# Designing an antibody against a type II antifreeze protein

The target is a type II antifreeze protein from the poachers, the fish family Agonidae. The binder is an antibody Fv made of VH and VL chains.

Target sequence: HHHHHHALVCPAGWTLHGQRCFYSEATAMTWDLAEANCVNKGGHLASIHSLEEQLYIKDIVAGIVWIGGSACKVAGAWSWTDGTPVDYRTWCPTKPNDILSDCCMQMTAAVDKCWDDLPCPASHASICAKAAI

Starting binder: VH: EVKLVESGGGLGQPGGSLRLSCATSGFTLDRSWLNWARQPPGKALEWLGFIVQSEDPVTTEYSASVKGRFTISRDNSQGILYLQMNTLRAEDSATYYCARKRLSGESYWGQGTSVTVSS VL: DVLMTQTPLSLPVSLGDQASISCRFSQSLLTPLASYYLEWYLQKSGQSPKLLIYKASNRASGVPDRFSGSGSGTDFTLKISRVEAEDLGVYYCFQGFSVRGTFGGGTKLEIK

Backbone model:
């Protein structure tokens, strides 16, 4: 599908990047509730598949945000809630750590918003994503 | 070795206050998912709330039965978890437990401390 | 709030019997990940609760394989294939996915 260039659109409140729409959810929630919230909006907590996507998401969120990575099913085995492959990683130095307990993924407040593994019941803002139409 | 030890229980009066302490060792409180629960004599366990800090701010949650009356806090440098119990009621009489929970299947509980609120 | 019902409240057994304890919710728990917060505990007389099963079906470290957890959606079950004397006590299911954790009412496993 490299020859198909329709004008993609996103619903009100979502922003377009590439072939996906992103929604910055400022209301703090636990990781599990943040995923449920994104599902109710027709998407998932955002997956990140390139430096370009990392930089885009970094630009539209503030502070700590939950993203769609989880190792809660199998310790140390990270997966995205939207089922897409884990083909890009930008963990903070020394992370992930304590992978037997901290199985939910977030973008940190650091300048580069590198990723950290956190306790899932911590309450943070989040970023949802879904396919653009 | 992970250990949790509750203290500060005793006799309280309705409308009064008590503060329970949970001394911890073998782990840091930073990023720990720490819980309080209680068990009235002869009755079922009741979850009361948790505290977790991944970064600032701290996250707390409470059961409906104690929200607004109880406060969970911690002193990371001393390794102590607290339960501040205000506006005590007779139904608050119970053994109180602190616990560290992990989704990896580790759940460490203290021995409990007894609180009696006489009417 | 999601209502949780644990049954039976009392389960008299003979040693060597199979035992089954049920935890049922008034509605399906929001997402497939909700089961990751479903746990089973055993509390022996005078002791603190001890974790048996986490994530609905995973045995905690040191828990014998005669214990098994299963279920999804609204119904979760703890089974003991052959009850031993050390298994007697009160069993609790616990859910932590709804922000506010909840214990079931308990099941006392006791000798007939």
């Amino acid at each position: 599908h490299h020859h198909h260039h329709h004008a993609l659109v996103c619903p009100a409140g979502w922003t377009l990047h590439g072939q996906r729409c992103f929604y910055s959810e400022a209301t703090a929630m636990t990781w599990d509730l943040a995923e449920a919230n994104c599902v109710n909006k027709g998407g998932h907590l955002a997956s990140i598949h390139s430096l370009e996507e990392q930089l885009y998401i970094k630009d539209i969120v503030a502070g700590i945000v939950w993203i769609g990575g989880s190792a809660c099913k199998v310790a140390g085995a990270w997966s995205w809630t939207d089922g897409t492959p884990v083909d890009y990683r930008t963990w903070c130095p020394t992370k992930p750590n304590d992978i037997l307990s901290d199985c939910c993924m977030q973008m940190t407040a650091a300048v580069d918003k590198c990723w950290d593994d956190l306790p899932c019941p911590a309450s943070h803002a989040s970023i949802c994503a879904k396919a653009a139409i | 070795e992970v250990k949790l030890v509750e203290s500060g229980g005793g006799l309280g009066q309705p409308g009064g206050s008590l503060r329970l302490s949970c001394a911890t060792s073998g782990f840091t409180l930073d990023r720990s998912w720490l819980n309080w629960a209680r068990q009235p004599p002869g009755k079922a366990l009741e979850w009361l709330g948790f505290i977790v800090q991944s970064e600032d701010p701290v996250t707390t949650e409470y059961s409906a039965s104690v929200k607004g009356r109880f406060t969970i806090s911690r002193d990371n440098s001393q390794g102590i978890l607290y339960l501040q119990m205000n506006t005590l009621r007779a139904e608050d009489s119970a053994t109180y437990y602190c616990a560290r929970k992990r989704l990896s299947g580790e759940s460490y509980w203290g021995q409990g401390t007894s609180v009696t609120v006489s009417s | 709030d999601v209502l949780m019902t644990q049954t039976p409240l009392s389960l008299p057994v003979s040693l060597g019997d199979q035992a089954s304890i049920s935890c049922r919710f008034s509605q399906s728990l929001l997402t497939p990940l909700a089961s990751y917060y479903l746990e089973w505990y055993l509390q022996k007389s005078g002791q603190s609760p001890k974790l048996l099963i986490y994530k609905a079906s995973n045995r905690a470290s040191g828990v014998p394989d005669r214990f098994s957890g299963s279920g999804s959606g609204t119904d979760f079950t703890l089974k003991i294939s052959r009850v031993e004397a050390e298994d007697l006590g009160v069993y609790y299911c616990f859910q932590g996915f709804s922000v506010r954790g909840t214990f079931g009412g308990g099941t006392k496993l006791e000798i007939k």

The site consists mostly of loops, including stretches around the target's Cys72, Leu100 and Pro121, bordered by a helix carrying Asp32 and a strand carrying Asp116. Numbering runs sequentially along each chain, with no antibody scheme.

Every structure and binding outcome here is computed, and none is measured. Each trial modifies the template, meaning the best design so far.

## CDR-L1 and neighboring loops

VL Tyr37 only grazes the target's Cys120. With asparagine in place of Tyr37, how does binding shift, if at all? Predicted binding shifts upward, and this becomes the template. Asn37 makes no steady contact, while VL Lys55 gains a hydrogen bond to the target's Lys73 backbone and VH Ser104 loses its backbone-to-backbone bond with the target's Leu100. Removing the ring may let nearby loops resettle.

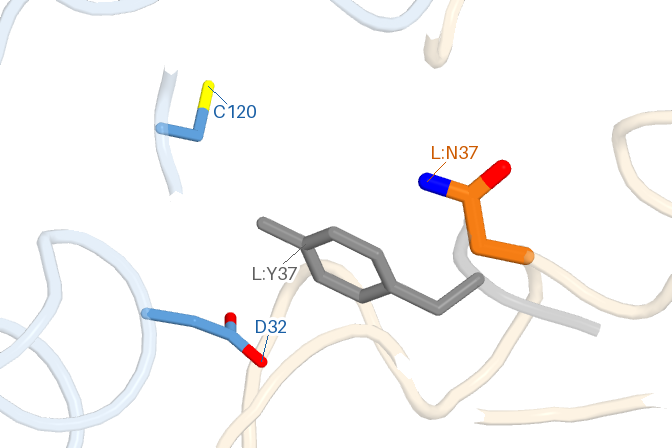
Asparagine in place of VL Tyr37 near the target's Asp32 and Cys120, with the old side chain gray, the new one orange and target residues blue. In every panel, a dashed line is a polar contact in that particular model; the text follows the consensus of the predictions, so the two can differ.

Next, VL takes asparagine in place of Pro32, histidine in place of Leu33, aspartate in place of Tyr36 and threonine in place of Val99. The old residues meet the target's Asp32 and Glu35 (Pro32), Trp31, Asp32, Cys72 and Cys120 (Leu33), Lys73 (Tyr36), and Leu33 (Val99). Is affinity gained or lost? Predicted affinity falls sharply, and no reliable pose emerges. Making so much greasy surface polar is a plausible cause.

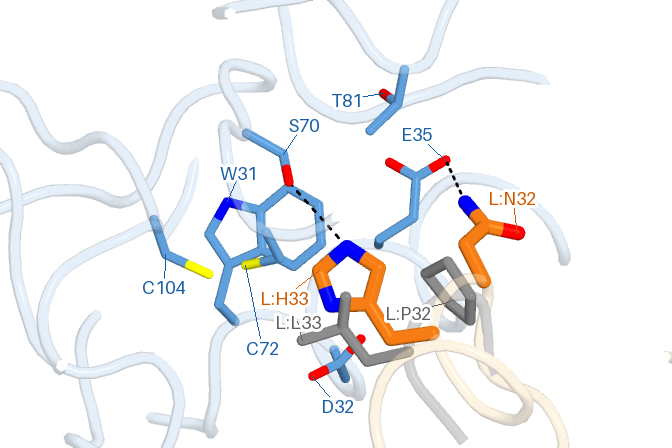
Histidine in place of VL Leu33 and asparagine in place of VL Pro32, near the target's Trp31, Asp32 and Glu35.

VH Arg102 lies against the target's Leu100 and hydrogen-bonds to Ser101, while VL Lys55 bonds to the target's backbone at Cys72 and Lys73. With glutamine in place of Arg102 and methionine in place of Lys55, does the binder lose affinity? Yes, a large loss is predicted, with no dependable pose. Both substitutions remove positive charge, and methionine cannot donate lysine's hydrogen bonds; either could matter.

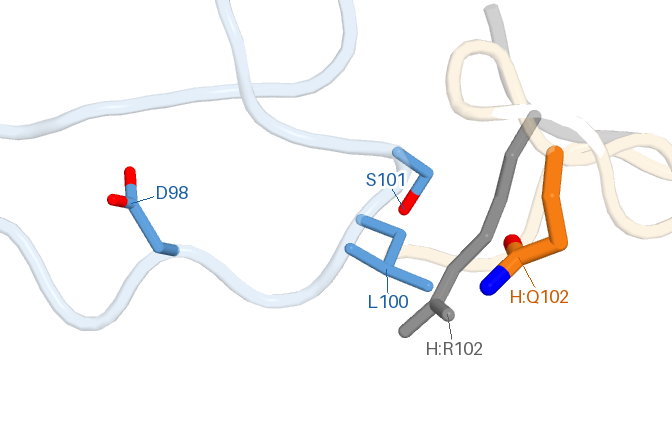
Glutamine in place of VH Arg102, beside the target's Asp98, Leu100 and Ser101.

VH Glu106 brushes the target's Leu100, and the backbone of VL Ala34 bonds to the target's Asp32. How do valine in place of Glu106 and tyrosine in place of Ala34 shift binding? The predicted shift is downward. Neither newcomer holds a steady contact, and hydrogen bonds vanish from VL Leu33 to the target's Asp32 and from VL Lys55 to its Lys73. The bulky tyrosine may disturb CDR-L1, though valine could contribute.

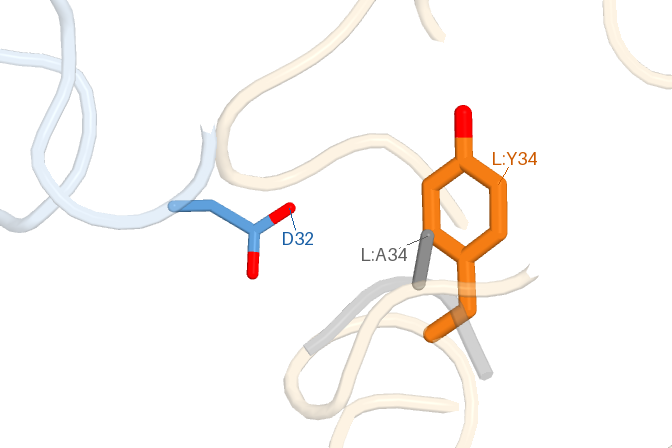
Tyrosine in place of VL Ala34, near the target's Asp32.

## CDR-H3 and the surrounding contacts

VH Leu103 rests on the target's Cys103 and Cys120, and VH Ser104 bonds to the target's Leu100 backbone. With serine in place of Leu103 and phenylalanine in place of Ser104, is affinity gained or lost? It is gained in the prediction, and both substitutions join the template.

Phe104 nestles against the target's Cys72 through Ala75 and Leu100. Both new residues form backbone bonds with Leu100, and Ser103 also bonds to the target's Ser101 backbone. The pair probably works by covering a largely nonpolar patch while securing the loop beside it.

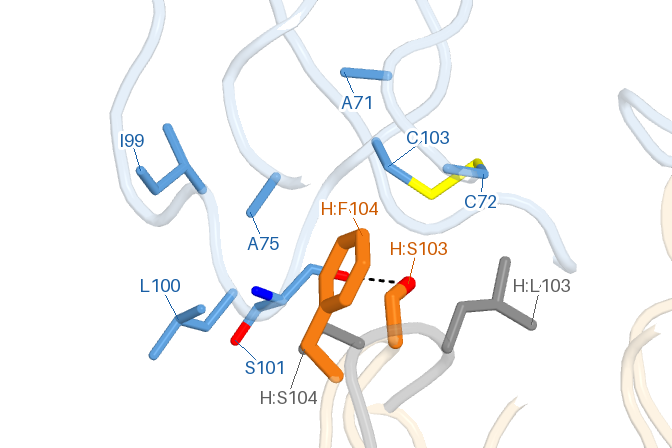
Phenylalanine in place of VH Ser104 and serine in place of VH Leu103, near the target's Cys72, Ala75, Leu100 and Ser101.

VH Val52 touches the target's Pro119 and Ala122, VH Thr59 meets Ala122 and bonds to the Ser123 backbone, and VL Ala34 bonds to Asp32. With alanine in place of Val52, asparagine in place of Thr59 and arginine in place of Ala34, is affinity lost? Yes, steeply, according to the prediction, which finds no convincing pose. Thinner packing in CDR-H2 or crowding in CDR-L1 could be responsible.

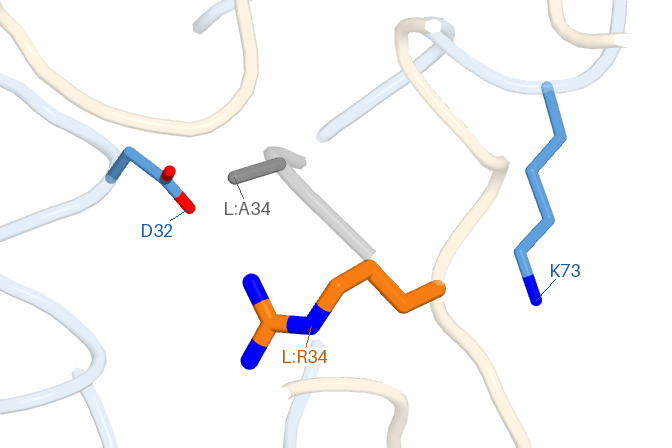
Arginine in place of VL Ala34, overlaid on the earlier design's pose near the target's Asp32 and Lys73.

VL Asn37 still has no steady partner on the target. How does binding shift with tyrosine back in place of Asn37? Predicted binding drops a long way, leaving the pose uncertain. The starting design accommodates this tyrosine, so the remodelled CDR-H3 may leave it less room. The contacts alone do not explain the drop.

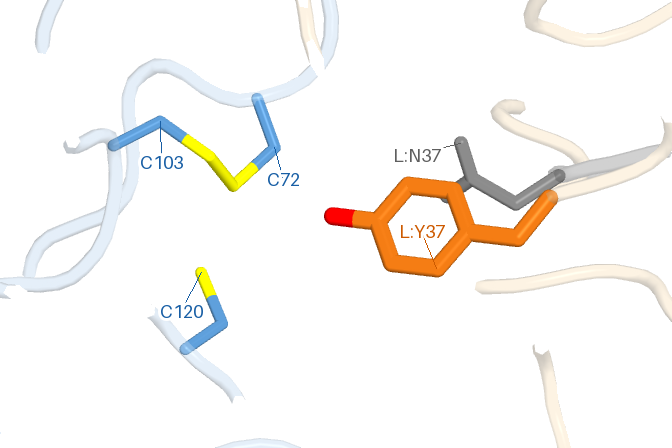
Tyrosine in place of VL Asn37, overlaid on the earlier design's pose near the target's Cys72, Cys103 and Cys120.

Now VH takes valine in place of Phe50, histidine in place of Arg102 and tyrosine in place of Phe104, while VL takes tyrosine in place of Ala34. The old residues contact the target's Pro121, Leu100 and Ser101, the Cys72 patch, and Asp32, respectively. Does affinity rise or fall? The modelled fall is large, with no trustworthy pose. Several contact points change together, so tyrosine's extra hydroxyl at 104 is only one suspect.

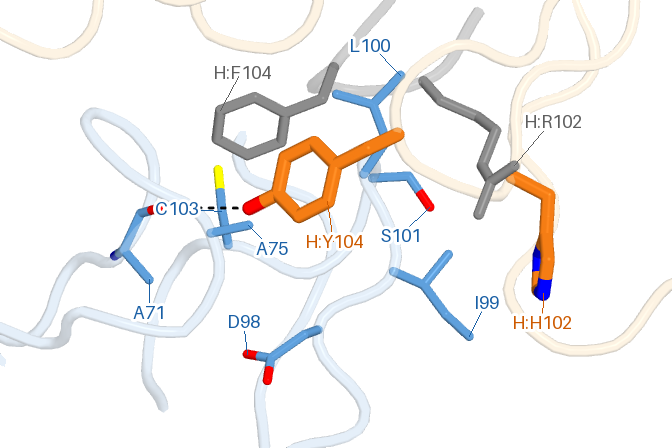
Tyrosine in place of VH Phe104 and histidine in place of VH Arg102, near the target's Ala75, Asp98, Leu100 and Ser101.

Another trial puts phenylalanine in place of VH Val52, glutamate in place of VH Ser103, valine in place of VH Phe104 and glutamine in place of VL Ser98. The outgoing residues touch the target's Pro119 and Ala122, Leu100 and Ser101, the Cys72 patch, and Asp32, respectively. Does this cost affinity? Yes, the predicted cost is heavy, and the pose is unresolved. Valine may underfill the patch and glutamate may suit the acidic neighborhood poorly, but neither is tested alone.

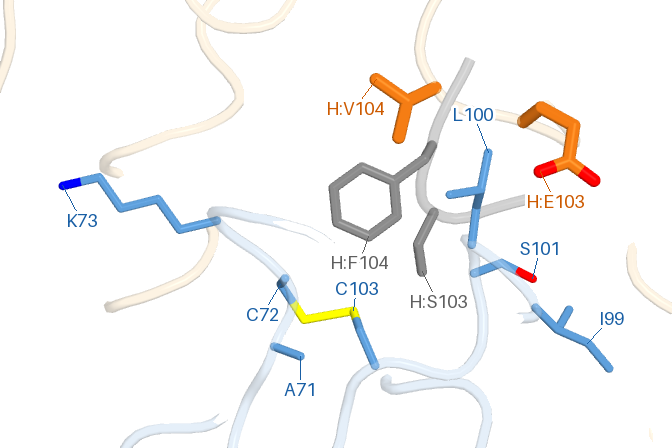
Valine in place of VH Phe104 and glutamate in place of VH Ser103, near the target's Cys72, Lys73, Leu100 and Ser101.

VH Phe104 spans the target's Cys72 patch and Leu100. What does asparagine in place of Phe104, on its own, do to binding? Predicted binding plunges, and no credible pose remains. Polar serine serves here earlier, but alongside VH Leu103. With that leucine gone, the loop seems to depend on the ring for nonpolar contact.

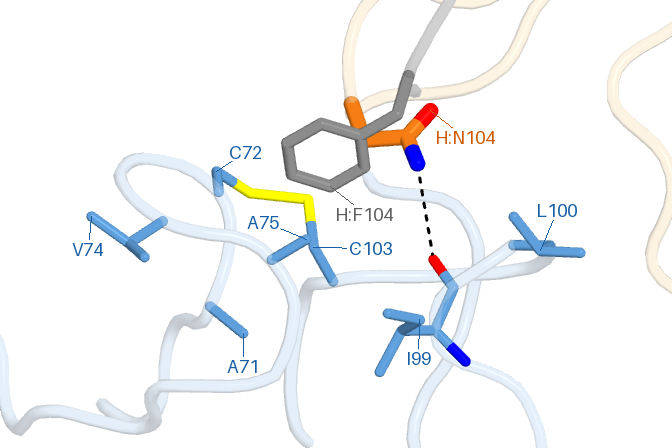
Asparagine in place of VH Phe104, amid the target's Cys72, Val74, Ala75 and Leu100.

## CDR-L1, CDR-L3 and CDR-H2

VH Pro57, VL Ser35 and VL Gly96 all lack steady target contacts. With serine in place of Pro57, isoleucine in place of Ser35 and serine in place of Gly96, is affinity gained or lost? The prediction is a gain, and all three are carried forward.

Ile35 packs against the target's Cys72 and Lys73, Ser57 skims Ile64 and His124, and Ser96 has no steady contact. VL Pro32 reaches the target's Ala36, while VL Thr31 and Leu33 give up hydrogen bonds to its Asp32. Isoleucine's added nonpolar contact is a likely contributor, though it is not isolated.

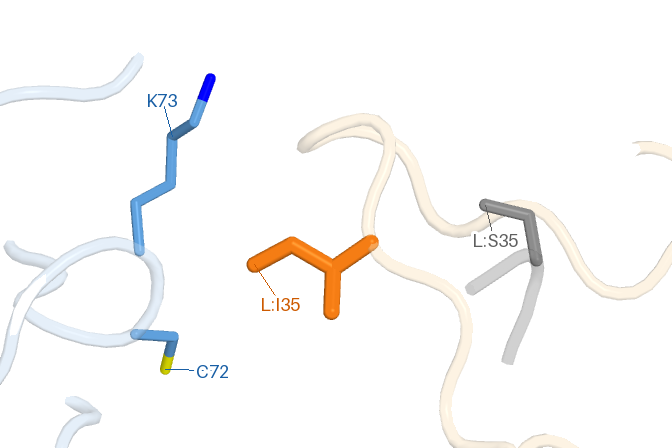
Isoleucine in place of VL Ser35 beside the target's Cys72 and Lys73, with the old binder overlaid on the new pose.

VL Leu33 leans on the target's Trp31, and VL Arg100 has no steady partner. With tyrosine in place of Leu33 and threonine in place of Arg100, is affinity lost? Yes, the computed affinity declines. Tyr33 keeps Trp31 and adds the target's Ser70, Lys73 and Thr81, while Thr100 makes no steady contact. Elsewhere, VH Glu55 nears the target's like-charged Asp116, and VL Thr31 leaves its Asp32. These changes, or the missing arginine, may outweigh the wider contact.

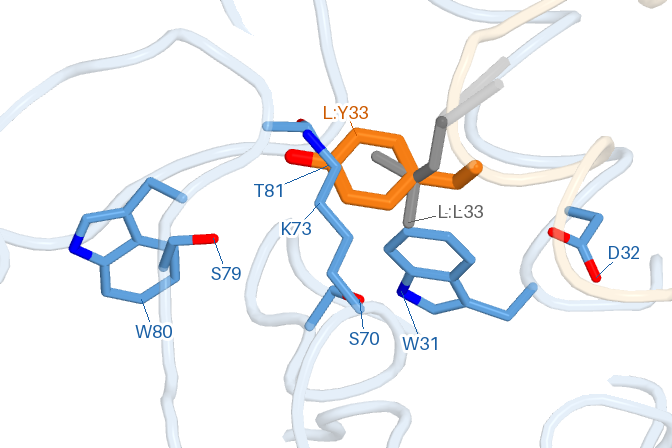
Tyrosine in place of VL Leu33, near the target's Trp31, Ser70, Lys73 and Thr81.

VL Gly101 makes no steady contact with the target. How does phenylalanine in place of Gly101 shift binding? The expected shift is downward. The ring finds no partner either, so it may restrict a flexible loop with nothing in return.

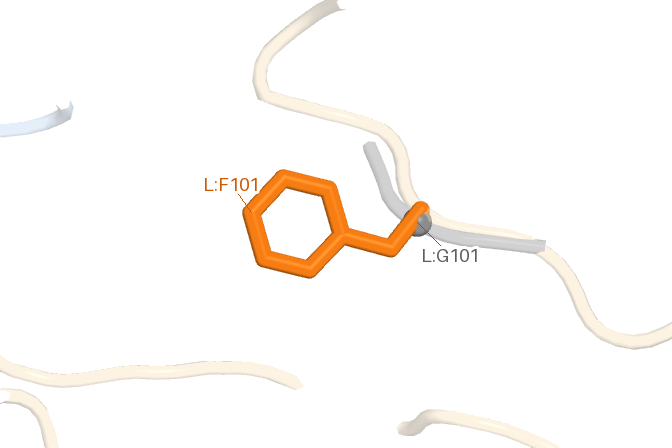
Phenylalanine in place of VL Gly101, with no target residue close enough to draw.

VH Val52 sits on the target's Pro119 and Ala122, VL Leu33 on Trp31, and VL Val99 just reaches the target's Leu33. With isoleucine in place of Val52 and, in VL, tyrosine in place of Leu33, proline in place of Val99 and phenylalanine in place of the noncontacting Gly101, does affinity rise or fall? Predicted affinity rises, and all four are kept.

Ile52 and Phe101 both reach the target's Pro121, Tyr33 lies against its Ser70, Lys73 and Thr81, and Pro99 meets its Thr30. VL Asn37 now hydrogen-bonds to the target's Asp32. Tyr33 and Phe101 each appear in a weaker design earlier, so context evidently matters. Perhaps proline reshapes CDR-L3 and brings the phenylalanine within reach.

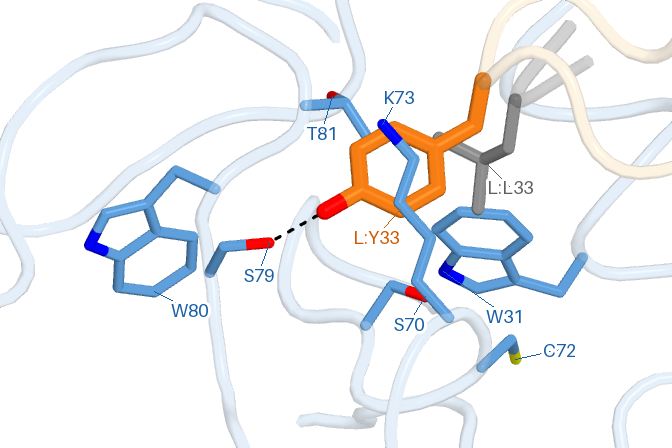
Tyrosine in place of VL Leu33, beside the target's Ser70, Lys73 and Thr81.

## The whole interface

That last variant is the best overall, with a confidently modelled interface and far better predicted binding than the start.

Final binder: VH: EVKLVESGGGLGQPGGSLRLSCATSGFTLDRSWLNWARQPPGKALEWLGFIIQSEDSVTTEYSASVKGRFTISRDNSQGILYLQMNTLRAEDSATYYCARKRSFGESYWGQGTSVTVSS VL: DVLMTQTPLSLPVSLGDQASISCRFSQSLLTPYAIYNLEWYLQKSGQSPKLLIYKASNRASGVPDRFSGSGSGTDFTLKISRVEAEDLGVYYCFQSFSPRFTFGGGTKLEIK

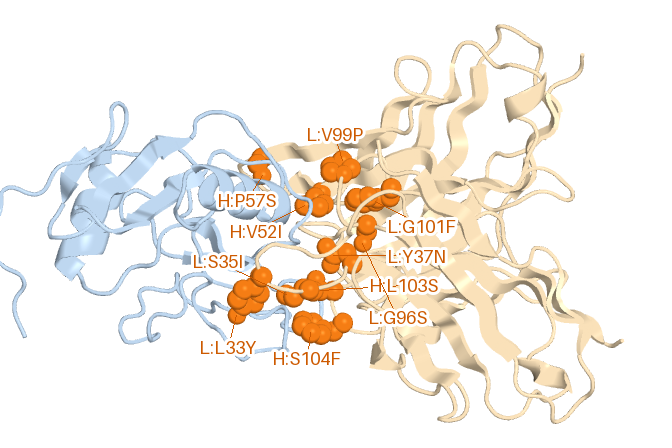
The final complex, with the target pale blue, the binder pale orange and side chains that differ from the start as orange spheres.

The predictions favor nonpolar cover on two target patches. The Cys72 and Leu100 region takes phenylalanine at VH 104, next to a small serine at 103, with VL Ile35 and Tyr33 around Lys73. The stretch from Pro119 to Ala122 takes rings and branched side chains: VH Trp33, Phe50 and Ile52, plus VL Phe101 when accompanied by the other final substitutions.

Polar contacts complete the modelled interface. VH Arg31 pairs with the target's Asp102, Asp116 and Asp117, and VH Arg100 and Arg102 with its Asp98. VH Thr59 bonds to the target's Ser123 backbone, and VL 37 favors a compact asparagine.

The clearest things to avoid, by these predictions, are asparagine at VH 104 and tyrosine at VL 37. Combined substitutions also caution against bulk at VL 34, stripping positive charge, and making the nonpolar contacts of CDR-L1 polar. A large ring seems to help only when its loop brings it against the target.